The starting design is a nanobody that rests all three of its CDR loops against acyl-CoA thioesterase I from Pseudomonadota.

Target sequence: MHTISAYVRSIAFLAFMLLCWPALASQNTLLVVGDSLSAAYGVPSETAWVQLLRDRLEDRGMPWRVVNASISGETTDGGLRRLPGLLDKNKPDVVILELGGNDGLRGFPPEVIESNLARMIELVQDNGAIPLIVGMQIPPNYGQRYTQMFADIFPNLSDRYDAVLVPFFLEGIYNEGGMMQDDGIHPTEEAQPMLLENLWGQLKPLLTKSNALLSDQ

Starting nanobody: QVQLQESGGGLVQPGSSLRLSCAASGFDFSLNGMHWVRQAPGKGPEWVSIIFYDPDDTNYATSVKGRFSISRDNPSKTLYLQMNSLRPEDSAVYYCARGDLEVPPGAMLANLQLYRGQGTQVTVSS

This is the structural model for those sequences.
Amino acid sequence: MHTISAYVRSIAFLAFMLLCWPALASQNTLLVVGDSLSAAYGVPSETAWVQLLRDRLEDRGMPWRVVNASISGETTDGGLRRLPGLLDKNKPDVVILELGGNDGLRGFPPEVIESNLARMIELVQDNGAIPLIVGMQIPPNYGQRYTQMFADIFPNLSDRYDAVLVPFFLEGIYNEGGMMQDDGIHPTEEAQPMLLENLWGQLKPLLTKSNALLSDQ
Amino acid sequence: QVQLQESGGGLVQPGSSLRLSCAASGFDFSLNGMHWVRQAPGKGPEWVSIIFYDPDDTNYATSVKGRFSISRDNPSKTLYLQMNSLRPEDSAVYYCARGDLEVPPGAMLANLQLYRGQGTQVTVSS
């Protein structure tokens, strides 16, 4: 009589399928921790660069979950306070750090901005994730000394932590007609594809490498 | 509840001096770069000067360089503008301001990304 043995095998098979389910549904996570440039300030959310990124990943069959934790007006201090909870909740594989522009516009000490960003990079790396640093510049009317000190933060951190860098997020945007809103700071809807392109060259290898082979190490 | 309140404006003759003051509250004044901006009747706002957390770190618009001097007193949370050799074209409402990316579109200084006070009138008339 194998009736009980048949039930045990059926239950064991069903339990095995349930235990394997997370692996079959496995999806890498990209976390975006940014400010108004990533929070779709003044543009429809469906046309914002983070949504364009999701669309591109779907179109290319790249199974990444994109979590946008960006907050308009966020500073590096605010981002640093939120980051531990975001890392714990989302368990990301790649983290985009797009912060510091608000700190710069407020004229905060560059060493404080750099220290906050450095700590965020360390937290990302300590959690086994890959940081992507988004470089920023502020308007030249702030003077050459401050603007140079600010702009240098991002490549200095990239060199210090061997972290991937987007040199300037607004490259080809900030001084082009129709690409900036009336405030002169926030990109238009028409600029959103260019924001994505400014990131894509540095981001794509991380999403491919992390998805396929970086886990061997 | 960021508050900026300018004072010290008035009517003066060309060549005169004035010192403007700005009382600040509701934010960490000592960490913020502070600006002066001015607006003449019927014109757009014009940026005048900035001072950083390091008070020796300053910058000026070319139209006022050498005549105006920005300073701050962090214990009293006060920003100053010393205006010397005043000219009729310096006549404007002068605003104390702080950088702020969240200034709503259409606000008076939104195109400069500056949060400003109510202003103080300076009139230079012969």
């Amino acid at each position: 009589m194998h009736t009980i043995s048949a039930y045990v095998r059926s239950i064991a098979f069903l339990a095995f399928m349930l235990l394997c389910w997370p692996a079959l549904a496995s999806q890498n996570t990209l976390l975006v921790v940014g400010d108004s440039l990533s929070a779709a300030y003044g543009v429809p959310s469906e046309t914002a660069w983070v949504q364009l990124l999701r669309d591109r990943l779907e179109d290319r069959g790249m199974p990444w979950r994109v979590v946008n934790a960006s907050i308009s007006g966020e500073t590096t201090d605010g981002g640093l306070r939120r980051l531990p909870g975001l890392l714990d909740k989302n368990k990301p594989d790649v983290v985009i750090l797009e912060l510091g522009g608000n700190d710069g516009l407020r004229g905060f000490p560059p060493e404080v901005i750099e220290s906050n960003l450095a700590r965020m990079i360390e937290l990302v790396q300590d959690n086994g994730a890959i940081p992507l640093i988004v470089g920023m510049q502020i308007p030249p009317n702030y003077g050459q000394r401050y603007t140079q000190m600010f702009a240098d933060i991002f490549p200095n951190l990239s060199d210090r932590y061997d972290a991937v860098l987007v040199p300037f997020f607004l490259e080809g945007i900030y001084n082009e007609g129709g690409m900036m809103q009336d405030d002169g700071i926030h990109p238009t809807e028409e600029a959103q594809p260019m924001l994505l392109e400014n990131l894509w060259g540095q981001l794509k290898p991380l999403l491919t490498k992390s998805n396929a082979l970086l886990s061997d190490q | 509840q960021v508050q900026l309140q300018e004072s010290g404006g008035g009517l003066v003759q060309p060549g005169s001096s004035l010192r403007l003051s700005c009382a600040a509250s509701g934010f960490d004044f000592s960490l913020n770069g502070m600006h002066w901006v001015r607006q003449a009747p019927g014109k757009g706002p014009e940026w005048v000067s900035i001072i950083f957390y390091d008070p020796d770190d300053t910058n000026y618009a070319t139209s006022v360089k050498g005549r105006f001097s920005i300073s701050r007193d962090n214990p009293s949370k006060t920003l100053y503008l010393q205006m010397n050799s005043l000219r009729p074209e310096d006549s404007a409402v002068y605003y104390c301001a702080r950088g702020d990316l969240e200034v709503p579109p259409g606000a008076m200084l939104a195109n400069l990304q500056l949060y400003r006070g109510q202003g103080t009138q300076v009139t230079v008339s012969s």

Residues are numbered sequentially along each chain, not by an antibody scheme. The binder's CDR1 lies along the target's Arg106 to Pro109, CDR2 touches the target's Pro109, Tyr142 and Tyr146, and CDR3 reaches the target's Leu105 and Ile185. Every structure and every effect on binding here comes from a computer model's assessment of the interface, not from measurement.

What happens when p.Gly33Ala adds a methyl group to CDR1? The mutant is a better predicted binder and becomes the working design. Ala33 keeps the backbone hydrogen bond to the target's Arg106 and adds contact with its Gly107, probably filling a small gap.

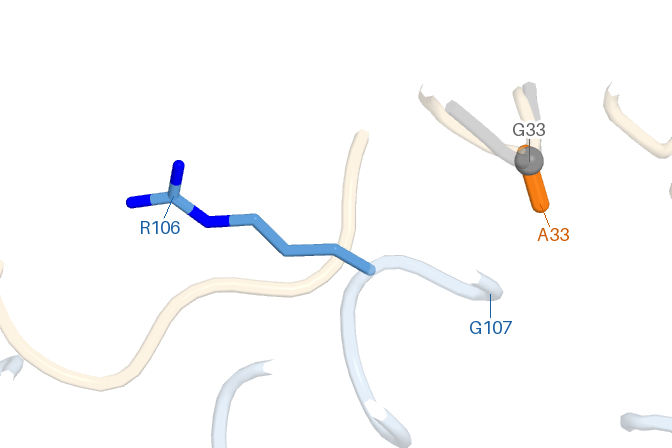
The p.Gly33Ala substitution beside target Arg106 and Gly107, with the old residue gray, the new one orange and the target blue. Each close-up shows one of several predicted models, with close polar atoms joined by dashes; only those that persist from model to model count as bonds in the text.

How does p.Ala33Asp/p.Arg98Tyr/p.Asp100Glu fare? It is a far poorer predicted binder. All three original residues sit by the target's Arg106, and the mutant cannot be placed reliably. Burying a charge at the snug position 33 is a plausible cause, but the substitutions cannot be judged separately.

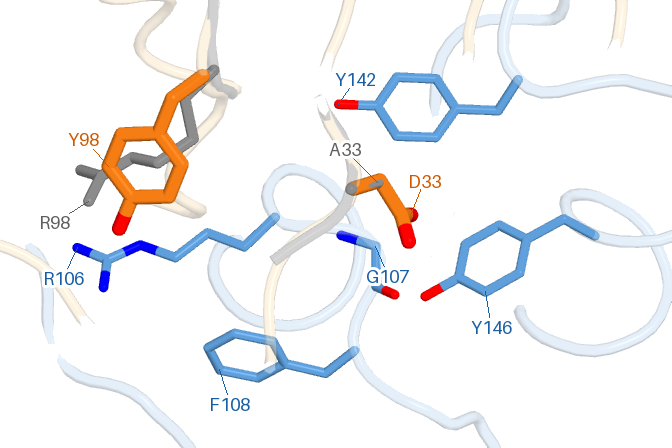
The p.Ala33Asp/p.Arg98Tyr substitutions overlaid on the earlier pose, near target Arg106, Gly107 and Tyr142.

What does p.Gly99Asp do in CDR3? Predicted binding is much poorer. Glycine only brushes the target's Leu105, Arg106 and Tyr142, whereas aspartate presses against the first two. The binder shifts, gaining a salt bridge from its Asp54 to target Arg145 but losing other CDR3 contacts with target Leu105 and Ile185. There may be too little room for a side chain.

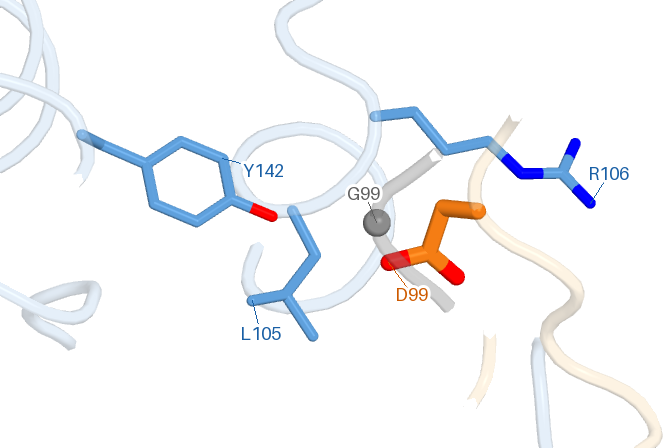
The p.Gly99Asp substitution with target Leu105, Arg106 and Tyr142.

And p.Tyr53Trp/p.Arg98Glu/p.Gln113Phe? Together they make a poorer predicted binder. Tyr53 rests on the target's Pro109, and tryptophan extends that contact to Phe108, Pro110 and Tyr146. Glu98 removes a positive charge beside target Arg106 but hardly reaches it, Phe113 lets go of target Ile185, and the pose moves. More aromatic contact and better matched charges are not enough in this combination.

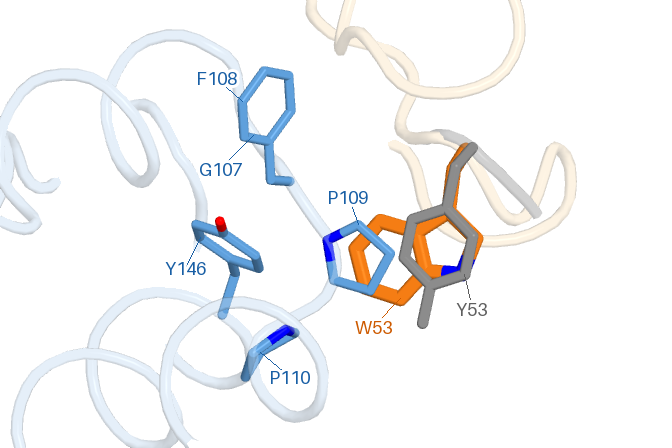
The p.Tyr53Trp substitution among target Phe108, Pro109, Pro110 and Tyr146.

What about p.Tyr53Asp alone? The result is a far poorer predicted binder, with no dependable pose. Aromatic rings stack well on proline, and a short, charged side chain probably cannot replace the ring against the target's Pro109.

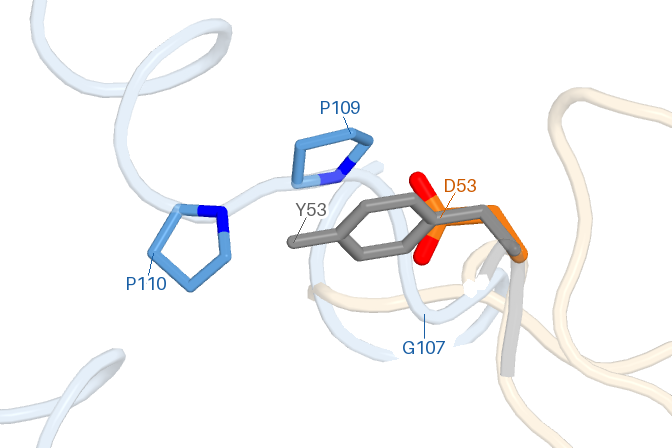
The p.Tyr53Asp substitution overlaid on the earlier pose, near target Gly107, Pro109 and Pro110.

Does lengthening an acid in CDR2 with p.Asp57Glu matter? Predicted binding is about the same, so Asp57 stays. Its salt bridge to the target's Arg145 fades to a glancing contact in the mutant, while the binder's His35 gains a hydrogen bond to target Tyr142, perhaps compensating.

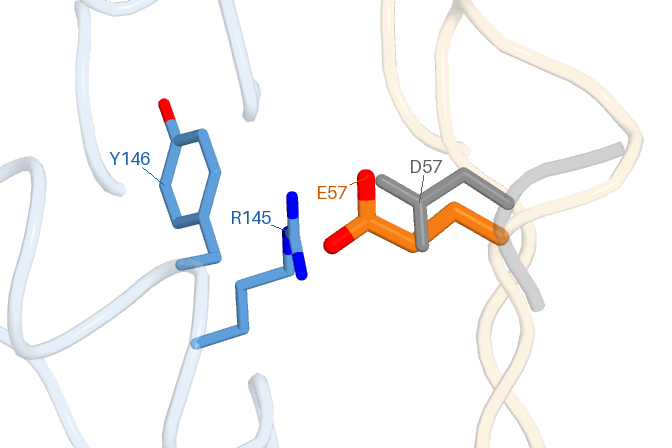
The p.Asp57Glu substitution next to target Arg145 and Tyr146.

What comes of p.Gln113Ile? This mutant is neither a better nor a poorer predicted binder, and it is not kept. Glutamine leans on the target's Ile185 and isoleucine makes no lasting contact, which suggests that this interaction contributes little.

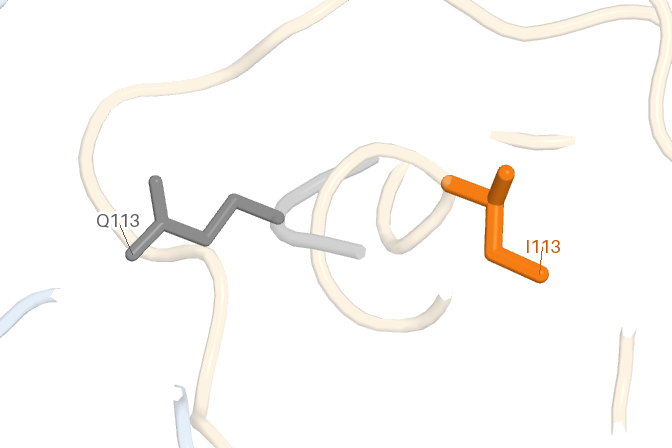
The p.Gln113Ile substitution, with the old binder overlaid on the new pose and no target residue close enough to draw.

How do p.Tyr53Trp/p.Arg98Lys/p.Leu101Ile behave together? They give a poorer predicted binder. In a shifted pose, Trp53 adds the target's Pro110 to its Pro109 contact, and Lys98 still puts a positive charge near target Arg106. Leu101 nestles against target Asn102, Leu105 and Ile185, but isoleucine only skims the surface. Its different branching may fit less well, though any of the three could be responsible.

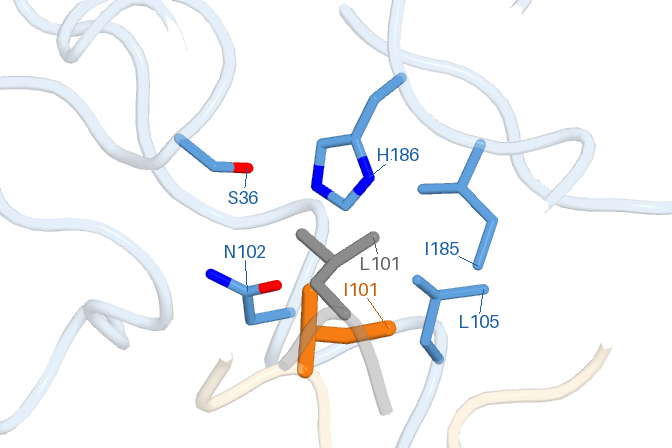
The p.Leu101Ile substitution near target Asn102, Leu105 and Ile185.

Back in CDR1, what is the effect of p.Asn32Val? Valine makes for a poorer predicted binder. Both residues lie against the target's Arg106, so the contacts do not explain the difference.

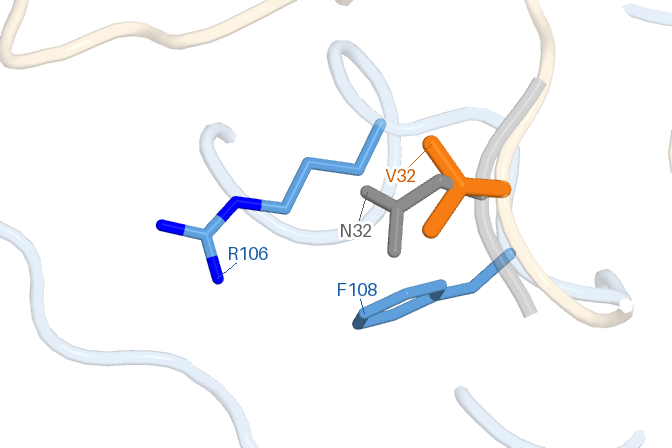
The p.Asn32Val substitution beside target Arg106 and Phe108.

Where does p.Leu31Met/p.Glu102Phe/p.Gln113Lys lead? To a better predicted binder, and all three join Ala33 in the working design. Met31 keeps leucine's contacts with the target's Phe108 and Pro109. Position 102 leaves target Tyr41 and Ser72 for Ile185, which position 113 releases. As the pose shifts, the binder's Asn32 and Asn59 gain hydrogen bonds to target Arg106 and the Asn141 backbone, respectively, and its Asp100 settles against Arg106, while its Leu101 loses some packing. A phenyl ring suits the nonpolar Ile185, but this mutant does not isolate its contribution.

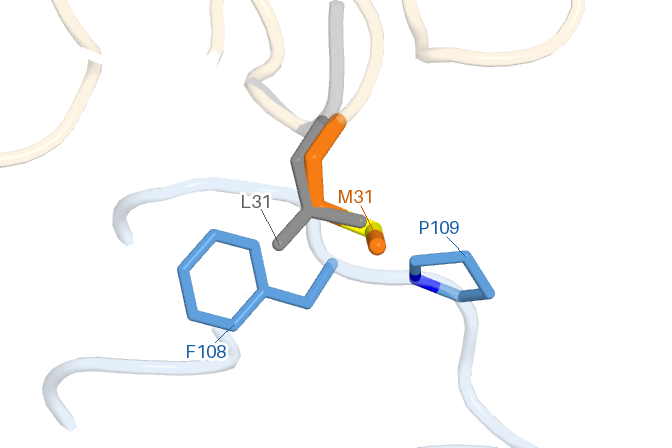
The p.Leu31Met substitution against target Phe108 and Pro109.

How does the smallest addition at position 99, p.Gly99Ala, compare? It is a poorer predicted binder than the working design. Glycine's backbone hydrogen bond to the target's Tyr142 disappears, the binder moves, and the new contacts of its Asn32 and Asp100 with target Arg106 are lost. As with aspartate, the loop seems to need glycine's size or flexibility.

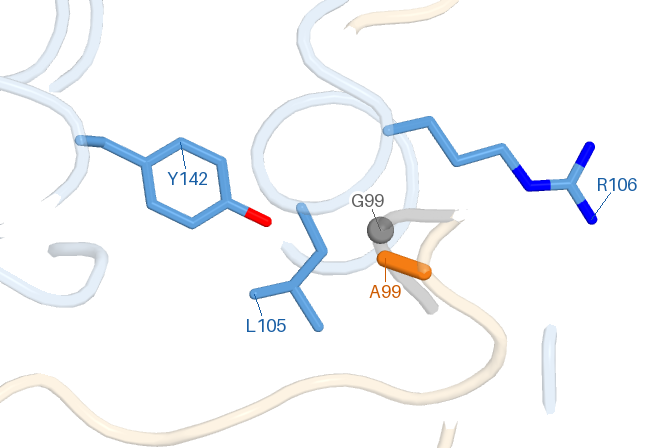
The p.Gly99Ala substitution with target Leu105, Arg106 and Tyr142.

What if that alanine comes within p.Met31Leu/p.Gly99Ala/p.Val103Ala? Predicted binding is again poorer. Leu31 holds the target's Pro109 but loses Phe108, and Ala99 hydrogen-bonds to target Arg106 instead of Tyr142. Position 103 makes no stable contact either way. In the altered pose, the binder's His35 and Trp47 also slip off target Tyr142 and Asn141. Ala99 is the likely cause, given its effect alone.

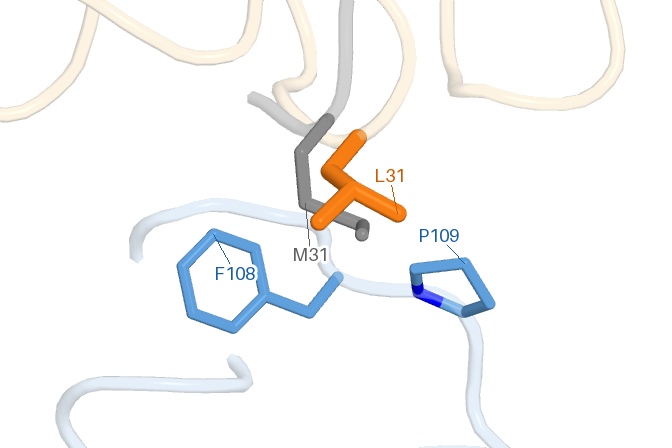
The p.Met31Leu substitution beside target Phe108 and Pro109.

What follows when p.Phe52Leu removes a ring from CDR2? A better predicted binder emerges, and Leu52 is carried forward. Phenylalanine touches the target's Gly107, Tyr142 and Tyr146, while leucine keeps only Tyr146. The binder's Tyr53 meanwhile trades target Phe108 for Tyr146, so the smaller residue may let its neighbor settle more comfortably.

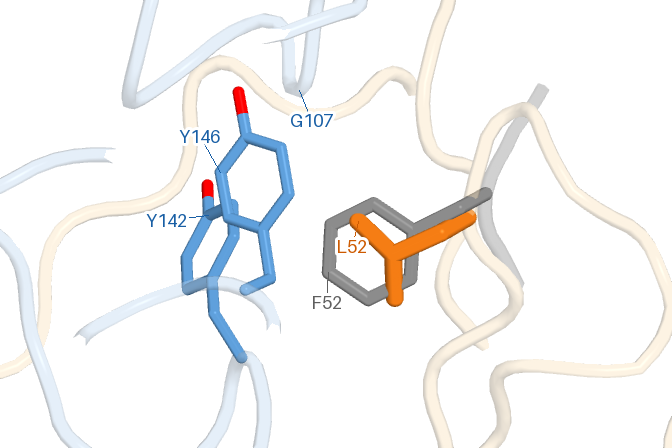
The p.Phe52Leu substitution among target Gly107, Tyr142 and Tyr146.

Does p.Pro105Val in CDR3 make a difference? The mutant is about as good a predicted binder as the working design, which keeps its proline. Neither residue stays in contact with the target.

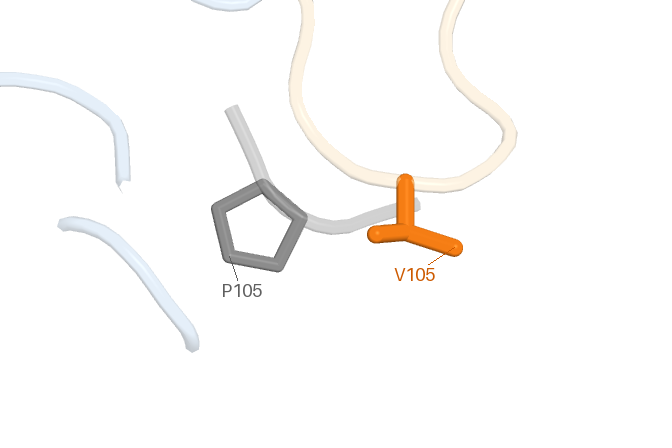
The p.Pro105Val substitution, with the old binder overlaid on the new pose and no target residue close enough to draw.

The best design overall carries p.Leu31Met/p.Gly33Ala/p.Phe52Leu/p.Glu102Phe/p.Gln113Lys. It is a far better predicted binder than the start, with a confidently modelled interface.

Final nanobody: QVQLQESGGGLVQPGSSLRLSCAASGFDFSMNAMHWVRQAPGKGPEWVSIILYDPDDTNYATSVKGRFSISRDNPSKTLYLQMNSLRPEDSAVYYCARGDLFVPPGAMLANLKLYRGQGTQVTVSS

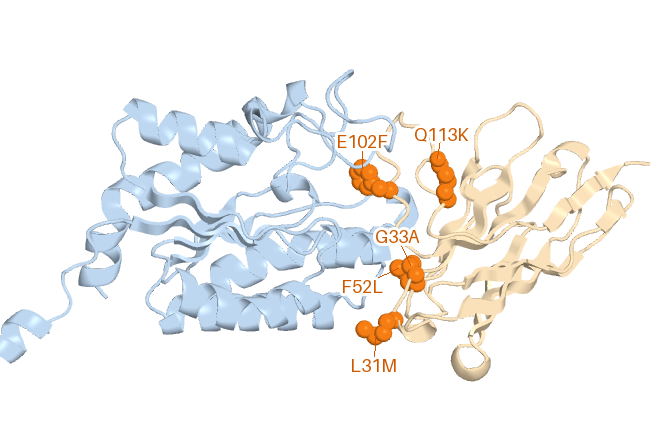
The final complex, with the target pale blue, the binder pale orange and side chains that differ from the start as orange spheres.

The predictions favor a binder that surrounds the target's Arg106 and Tyr142 with polar interactions. Binder Asn32 and the backbones of Ala33 and Gly99 hydrogen-bond to Arg106, Asp100 forms a salt bridge with it, and the backbones of Gly99 and Leu101 bond to Tyr142. Around this center they favor well-fitted nonpolar contact: binder Tyr53 on target Pro109 and Pro110, leucine rather than phenylalanine at 52 against target Tyr146, and a small alanine at 33. Binder Met31 on target Phe108 and Phe102 on target Leu105, Pro139 and Ile185 fit this pattern, though they were gained as a set with Lys113.

Binder positions 57, 105 and 113 appear tolerant. The predictions argue against replacing Gly99, putting aspartate at 53 or valine at 32. Every combination that replaces Arg98 also fares worse, so its charge beside target Arg106 should not be assumed to need fixing.